Partway along a charged helix, a histidine sits just after a lysine, a glutamate and an aspartate, and just before an isoleucine. This is the most distinctive spot on the site studied here, on an LpdD-like chaperone-like domain-containing protein from Eubacteriales. The sequence shown may be one domain of it.

Target: MEDMIEIKRTKGRVSLKLNAIHLGEDLCIIITGGDRPHLGAITVGSKDVEASTFCFPKHKEDHITKVLYELFTASFDKNIVLCCGIHVDKIMKSEIDAISALCIEMIEELKSIINV

The binder is an antibody Fv, with a heavy chain (HC) and a light chain (LC), each numbered sequentially from its first residue.

Starting design: VH: QVQLQESGPGLVKPSETLSLTCTVSGGSVLTRYSWQGWIRQPPGKGLEWIGSIYYDGTTYYNPSLKSRVTISVDTSKNQFSLKMNSMTAADTAVYYCARMLEFGFDDDEDVIRSFVFYWGQGTLVTVSS VL: QSALTQPPSVSGAPGQRVAISCTGSSANIGDDDNVHWYQQLPRTAPKLLIYGNRVRLSGVPDRFSGSQSGTSASLVITGLQPEDEADYFCQSFEPSNLIVVFGTGTKVTVL

Backbone model:
């Protein structure tokens, strides 16, 4: 349990949470939030395995998992799984921009915490 | 890691067509939800977006350049290209190829939120007689 | 379409504060988190510095900060260092024409 990291961010009505769990040197990252969180998409890969993404029907969190995967793996070379489930009912354009910025901010904080 | 490298002529005569190629390494030129694009910078001036091609083949161009620009992808060579017709001295610039990433959300309509994450090193193209 | 307007240059001595404005319209600089900043060191390609007004990317010192108010965004460098001498560009997006919009660029000079 000492290997569990939790990062929270809130802007307006949007609250997000990132949990990261070490599997040895590998990492499992879960991002959830909004008013009705769920599981939308998952991206898996490493330097040794081409990334694969699965997105459940009618979800677009694969946009999120793919972008964050690219940003994170610029400096992380071990195996990673990145899951995302964010829902905001009647989402506004400004809230989309806010969620995007919060996701990147949480990933950059995670990099800092794990010193990568 | 994705890396981008421009190739093409450094000198183009007025009225001729510029043809540049960007070679992608460390990843596929067709990555879902990414854009491959071209951005130029006249000497000592700012950045101007020329256009982008989405992973599904849809192209978007700067309206001021649209009539003379074509962007295409060659998946067999893992490359994307820029053609710009009717070059003039005003087109002298450093040309960058770029890969842009985008966010999207469940209730999002056709709003694209892209940013440039990968830049090529840039290639100077001079338009001169 | 119009570019985002930036001052052509700003300067400061080491340790000073400089600010770079980025002025647009309601069509491209919106209410929240939609302005990105790029740093271009001499003879290099630009690189993403700040995402969504304020989020610093890896390796960006905390002396860099960004904000937005109305149709204007700002990049502030406190404790100016010689290595901060570069060109800085803001970027936004104009959805009605599906256009990436860059700023005119600002050269930061360290005196």

The histidine is His63. Around it, Lys60, Glu61, Asp62 and Lys66 offer charge, while Ile64, Val67, Leu71, Ile96 and Ile104 offer greasy surface. The long CDR-H3 of the starting design covers much of this ground, and the LC reaches the second helix, near Glu105 and Glu108. Every structure and every effect described here is computed: a structure prediction model scores the interface, and no experiment has confirmed any of it.

Each trial changes the best design so far, called the reference.

## Trial 1: HC R113S + F117I + Y118F

All three mutations fall in CDR-H3. In the reference, HC Arg113 forms a salt bridge with target Asp97 and packs on Ile96, HC Phe117 packs on Leu71 and Ala74, and HC Tyr118 hydrogen-bonds to Glu70. With these mutations, the binder likely ranks far below the reference, which stays in place. The model finds no dependable placement for the new residues, so their contacts cannot be read. One plausible factor is that serine has no charge to offer Asp97, but the trio cannot be separated.

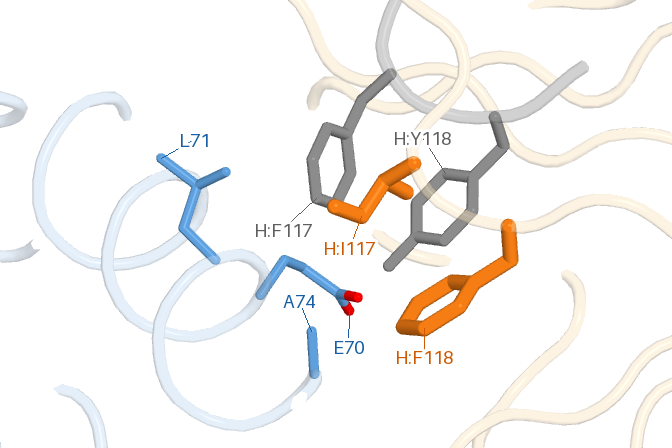
HC F117I and Y118F near target Glu70, Leu71 and Ala74, with old side chains in gray, new ones in orange and target residues in blue. In every panel, a dashed line is a polar contact in that particular model; the discussion ignores those that don't recur across predictions.

## Trial 2: HC Y33S + G104K

HC Tyr33, in CDR-H1, hydrogen-bonds to Asp62 and packs on Asp62, His63 and Lys66. HC Gly104, in CDR-H3, makes only marginal contact with the target. With this pair, the overall complex is predicted to be more tightly bound, so both mutations carry forward. Ser33 keeps only the packing on Lys66, while Lys104 packs on His63. HC Arg32 also gains hydrogen bonds to His63. Lysine's longer side chain probably helps by reaching a surface that glycine cannot.

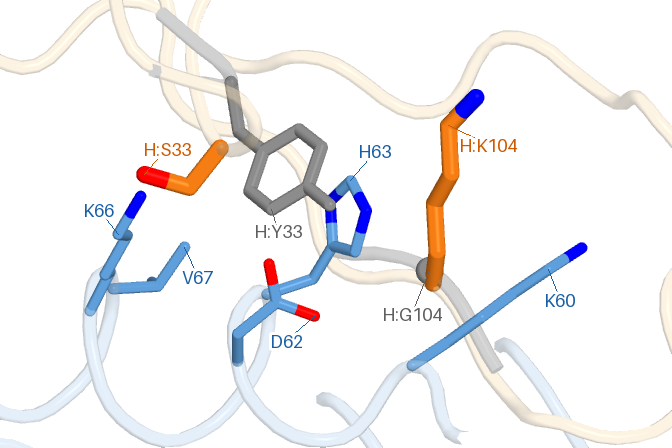
HC Y33S and G104K beside target Lys60, Asp62, His63, Lys66 and Val67.

## Trial 3: HC R32K + F103P + K104G

HC Arg32 (CDR-H1) bridges to Asp62 and hydrogen-bonds to His63. In CDR-H3, HC Phe103 packs on Ile64, Val67, Leu68, Ser100 and Ile104, and HC Lys104 packs on His63. When the three mutations are introduced into the reference, predicted binding is weakened, and the reference stays. Lys32 keeps just a backbone hydrogen bond to His63, Pro103 touches only Val67 and Ser100, and Gly104 has a backbone-to-backbone hydrogen bond with Ile64. The drop may reflect side-chain contacts shed at all three positions, with no way to apportion it.

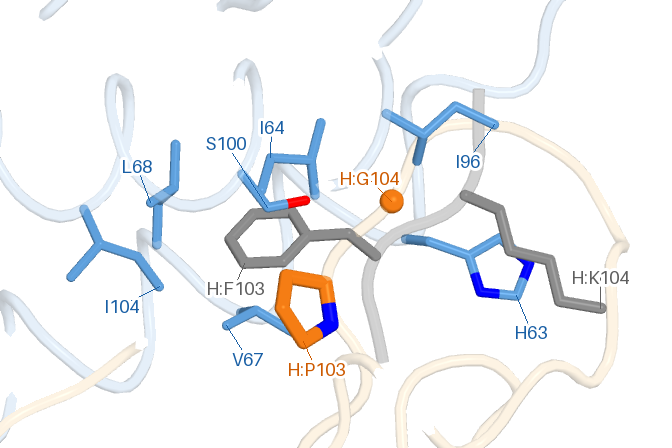
HC F103P and K104G among target His63, Ile64, Val67, Leu68, Ile96, Ser100 and Ile104.

## Trial 4: HC S33Y + D106G

HC Ser33 packs on Lys66. HC Asp106, in CDR-H3, hydrogen-bonds to His59 and to the backbone of Lys60, though it sits close to the like-charged Glu61. What this variant is predicted to do to binding, relative to the reference, is reduce it, so neither mutation is kept. Tyr33 regains its hydrogen bond to Asp62 and its packing on Asp62, His63 and Lys66, but Gly106 hardly meets Lys60. Glycine has no side chain to replace the lost hydrogen bonds, which may outweigh the tyrosine's gains.

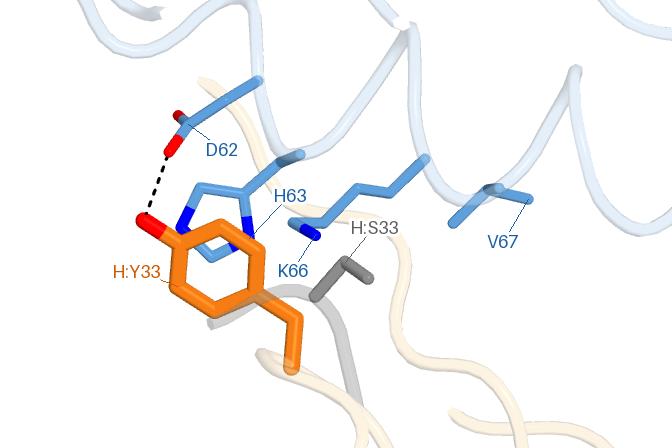
HC S33Y beside target Asp62, His63, Lys66 and Val67.

## Trial 5: HC E102T + F105Y + F115Y

These are again CDR-H3 positions. HC Glu102 only grazes His63 and Val67, HC Phe105 packs on Ile64, Ile91, Ile96 and Ile99, and HC Phe115 packs on Val67. Were the binder to take on all three, the expected result would be a large loss of binding, and the reference stands. Tyr105 gains a hydrogen bond to the backbone of Val88 but loses Ile64, while Thr102 and Tyr115 make only slight contact. Tyrosine's added polarity may suit these greasy surroundings poorly, although E102T could also contribute.

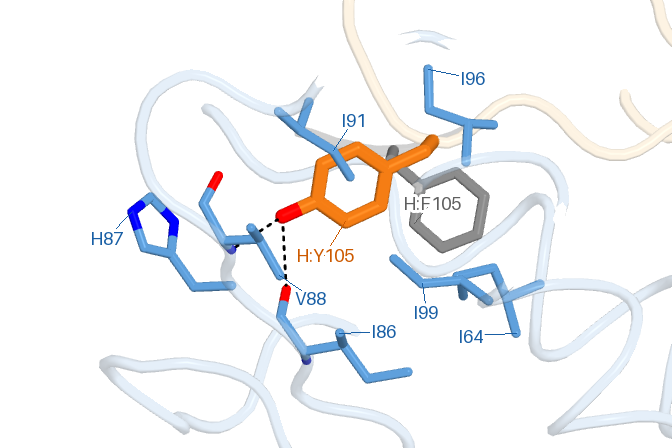
HC F105Y among target Ile64, Ile86, His87, Val88, Ile91, Ile96 and Ile99.

## Trial 6: HC S33Y + E102I + V111L

HC Ser33 packs on Lys66, HC Glu102 only grazes His63 and Val67, and HC Val111, in CDR-H3, has no steady target contact. With these mutations, the binder likely ranks above the reference, and all three carry forward. Tyr33 hydrogen-bonds to Asp62 and packs on Thr53, Asp62, His63 and Lys66. Ile102 packs on His63, and Leu111 on Lys93 and Ile96. Arg32 loses its Asp62 salt bridge, yet the added nonpolar contact probably more than compensates.

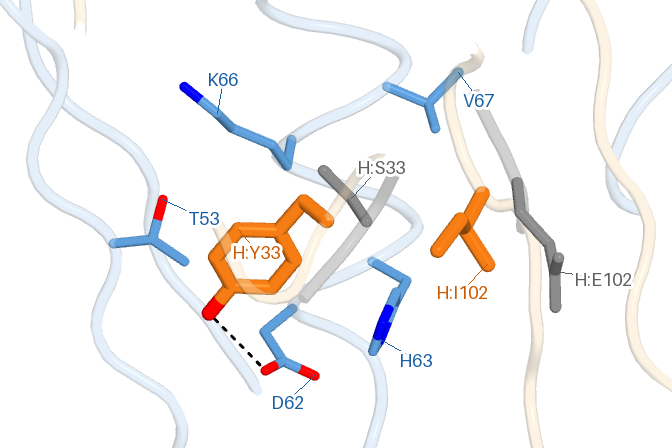
HC S33Y and E102I near target Thr53, Asp62, His63, Lys66 and Val67.

## Trial 7: HC Y33S + L101W + Y118Q

HC Tyr33 makes the contacts just described. In CDR-H3, HC Leu101 packs on Glu70, and HC Tyr118 both packs on and hydrogen-bonds to Glu70. With this trio, the overall complex is predicted to be far more loosely bound, and the reference is unchanged. Ser33 packs only on His63 and Lys66, Trp101 adds Val67 to Glu70, and Gln118 has no steady contact. Losing the tyrosine's hold on Glu70 is a plausible contributor, but the mutations arrive together.

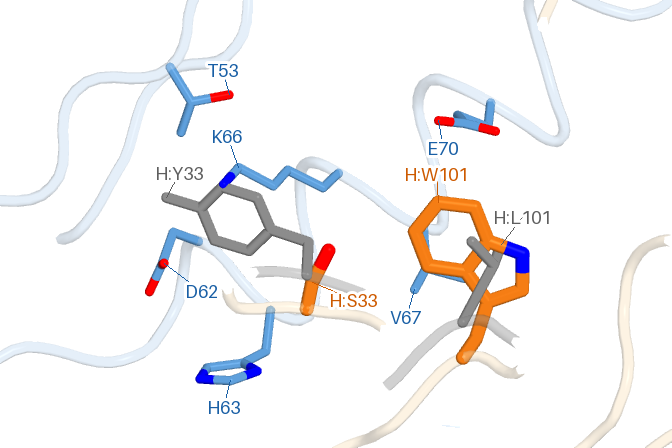
HC Y33S and L101W around target Thr53, Asp62, His63, Lys66, Val67 and Glu70.

## Trial 8: HC F103L + LC D33N + LC N34Y

HC Phe103 packs on Ile64, Val67, Ile99 and Ser100. In CDR-L1, LC Asp33 lies near the like-charged Asp97, while LC Asn34 hydrogen-bonds to Asp97 and Ser100. When the three are introduced into the reference, predicted binding is greatly weakened, and none is kept. Leu103 packs only on Ile104, Asn33 has no steady contact, and Tyr34 retains just a hydrogen bond to the backbone of Asp97. Removing the charge clash does not rescue the variant, perhaps because contacts disappear at both 103 and 34.

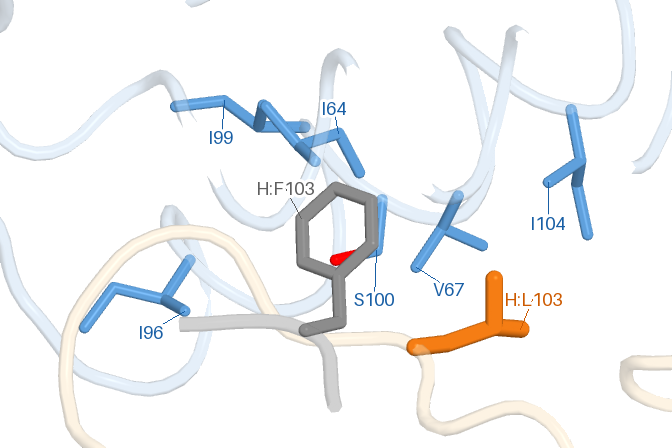
HC F103L among target Ile64, Val67, Ile96, Ile99, Ser100 and Ile104.

## Trial 9: HC L101F + HC D110L + LC S58W

HC Leu101 packs on Glu70, and HC Asp110 (CDR-H3) on Lys93. LC Ser58, in CDR-L2, hydrogen-bonds to Glu108 and Lys111. What this variant is predicted to do to binding is reduce it greatly, so the reference holds. Phe101 spreads over Val67, Glu70 and Leu71, but Leu110 has no steady contact. Trp58 keeps a backbone hydrogen bond to Glu108 and packs on Lys111, Ser112 and Val116. Its large ring may be a poor substitute for serine's small polar group, though the other changes remain possible causes.

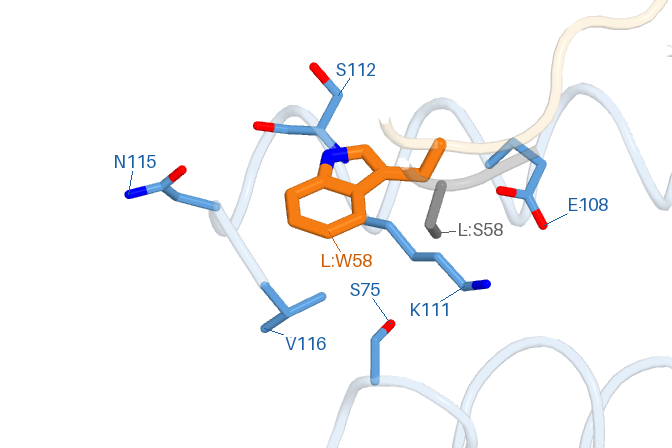
LC S58W near target Ser75, Glu108, Lys111, Ser112, Asn115 and Val116.

## Trial 10: HC R32K + F103V + K104R

HC Arg32 gives a backbone hydrogen bond to His63, HC Phe103 packs on Ile64, Val67, Ile99 and Ser100, and HC Lys104 packs on His63. Were the binder to take on these mutations, the expected result would be no real change in binding, so the reference stays. Lys32 and Arg104 reproduce the earlier contacts, as might be expected when one positive charge replaces another. Val103 reaches only Val67, and the contacts do not show what offsets that loss.

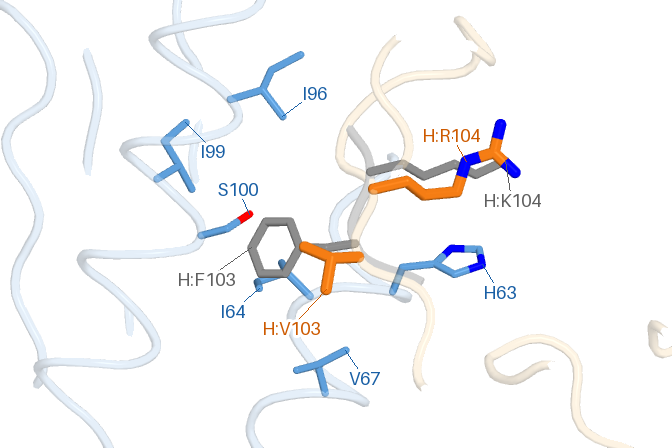
HC F103V and K104R beside target His63, Ile64, Val67, Ile96, Ile99 and Ser100.

## Trial 11: HC L101I + LC G52D

HC Leu101 packs on Glu70, and LC Gly52, in CDR-L2, lies at the edge of contact with Ala101. With this pair, the binder likely ranks far below the reference, which is retained. Neither new residue has a reliable predicted placement. Aspartate brings a charge and isoleucine a different shape, but the contacts cannot say which matters.

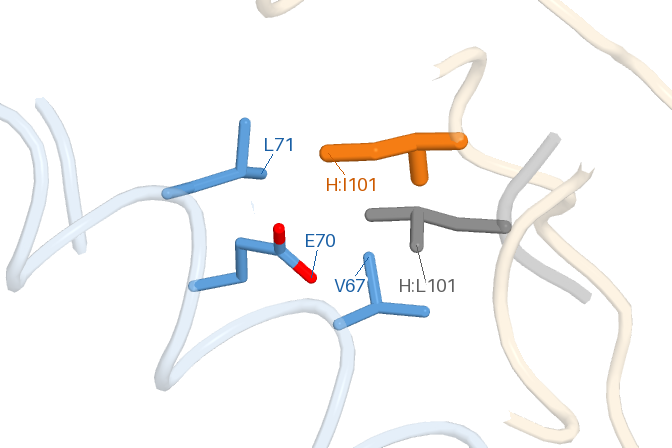
HC L101I beside target Val67, Glu70 and Leu71.

## Trial 12: HC F103V + F117H

HC Phe103 packs on Ile64, Val67, Ile99 and Ser100, and HC Phe117 on Leu71 and Ala74. With both mutations, the overall complex is predicted to be more loosely bound, and the reference remains. Val103 now packs only on Ile104, while His117 touches Glu70 and Leu71 but loses Ala74. Elsewhere, Tyr118 loses its hydrogen bond to Glu70. Histidine is more polar than phenylalanine, which may weaken this greasy contact.

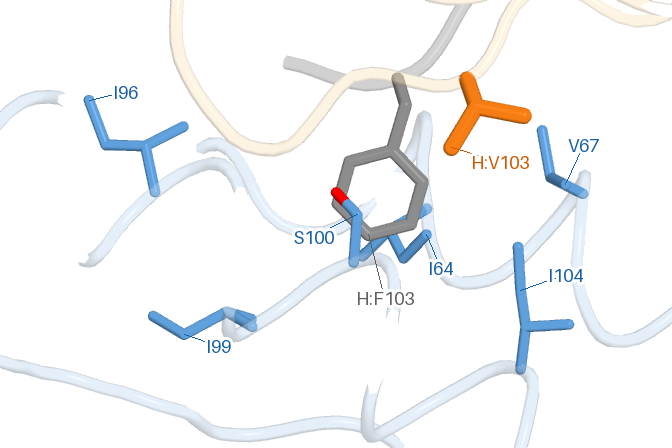
HC F103V among target Ile64, Val67, Ile96, Ile99, Ser100 and Ile104.

## Trial 13: HC F103Y + LC D32V + LC Y51W

HC Phe103 has the same packing as before. LC Asp32 (CDR-L1) forms a salt bridge with Lys11, and LC Tyr51, a framework residue, hydrogen-bonds to Ser100 and packs on Ser100, Ala101 and Ile104. When the trio is introduced into the reference, predicted binding is greatly weakened, and nothing carries forward. The model gives no trustworthy placement for the new residues. Valine cannot form the salt bridge to Lys11, a likely cost, but the other two changes are not isolated.

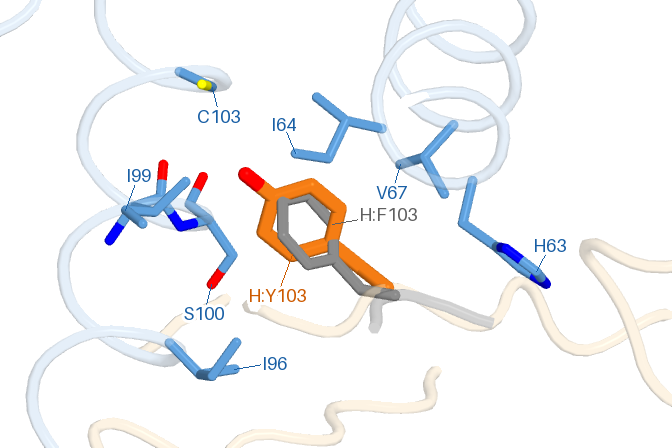
HC F103Y laid onto the earlier design's pose, with target His63, Ile64, Val67, Ile96, Ile99, Ser100 and Cys103.

## Trial 14: HC T31D + R32K + D106G

HC Thr31, in CDR-H1, has no steady target contact, HC Arg32 gives a backbone hydrogen bond to His63, and HC Asp106 now only brushes Lys60. What this variant is predicted to do to binding, relative to the reference, is improve it, so all three mutations are kept. Asp31 forms a salt bridge with Lys66 and Lys32 another with Asp62, while Gly106 still only brushes Lys60. The two new charge pairs are the likeliest reason.

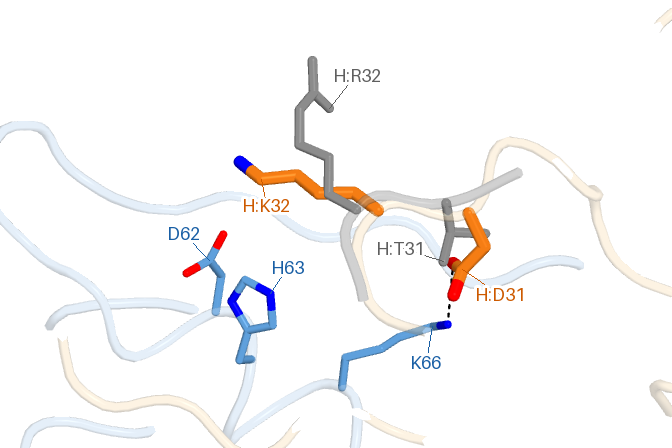
HC T31D and R32K beside target Asp62, His63 and Lys66.

## The final design

The variant from Trial 14 is the overall best, predicted to bind far better than the starting design. It carries HC T31D, R32K, E102I, G104K, D106G and V111L, with Tyr33 back as it began.

Final design: VH: QVQLQESGPGLVKPSETLSLTCTVSGGSVLDKYSWQGWIRQPPGKGLEWIGSIYYDGTTYYNPSLKSRVTISVDTSKNQFSLKMNSMTAADTAVYYCARMLIFKFGDDEDLIRSFVFYWGQGTLVTVSS VL: QSALTQPPSVSGAPGQRVAISCTGSSANIGDDDNVHWYQQLPRTAPKLLIYGNRVRLSGVPDRFSGSQSGTSASLVITGLQPEDEADYFCQSFEPSNLIVVFGTGTKVTVL

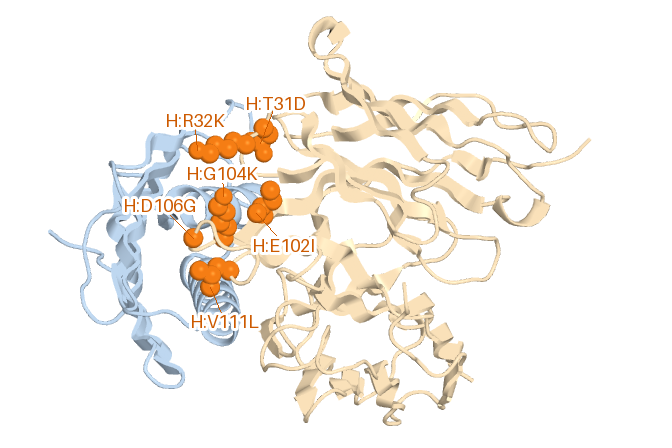
The whole final complex, with the target in pale blue, the binder in pale orange and side chains that differ from the start as orange spheres.

## What this target wants from a binder

The predictions favor matching the charged helix with opposite charges: an acid at HC 31 for Lys66, and a base at HC 32 for Asp62. At HC 104, lysine or arginine can pack on His63, and isoleucine at HC 102 can join it. HC 33 is less settled, since both serine and tyrosine appear in improved designs, though the final one uses tyrosine.

Deeper in CDR-H3, the predictions favor keeping phenylalanine at 105, 115 and 117 against the greasy patch. Phenylalanine at 103 also looks sound, although valine is tolerated in one combination. Leu101 and Tyr118, which meet Glu70, are best left alone: every variant that changes either one falls far behind, though always with other mutations present. Arg113 is worth keeping for Asp97.

On the LC, the safer course is to keep Asp32 for Lys11, Asn34 for Asp97, Tyr51 for Ser100 and its neighbors, and Ser58 for Glu108 and Lys111. What to avoid is extra polarity in the greasy patch, lost charge partners and bulk at LC 58. Because these mutations are mostly tested in groups, each lesson is a lead to test singly, not a rule.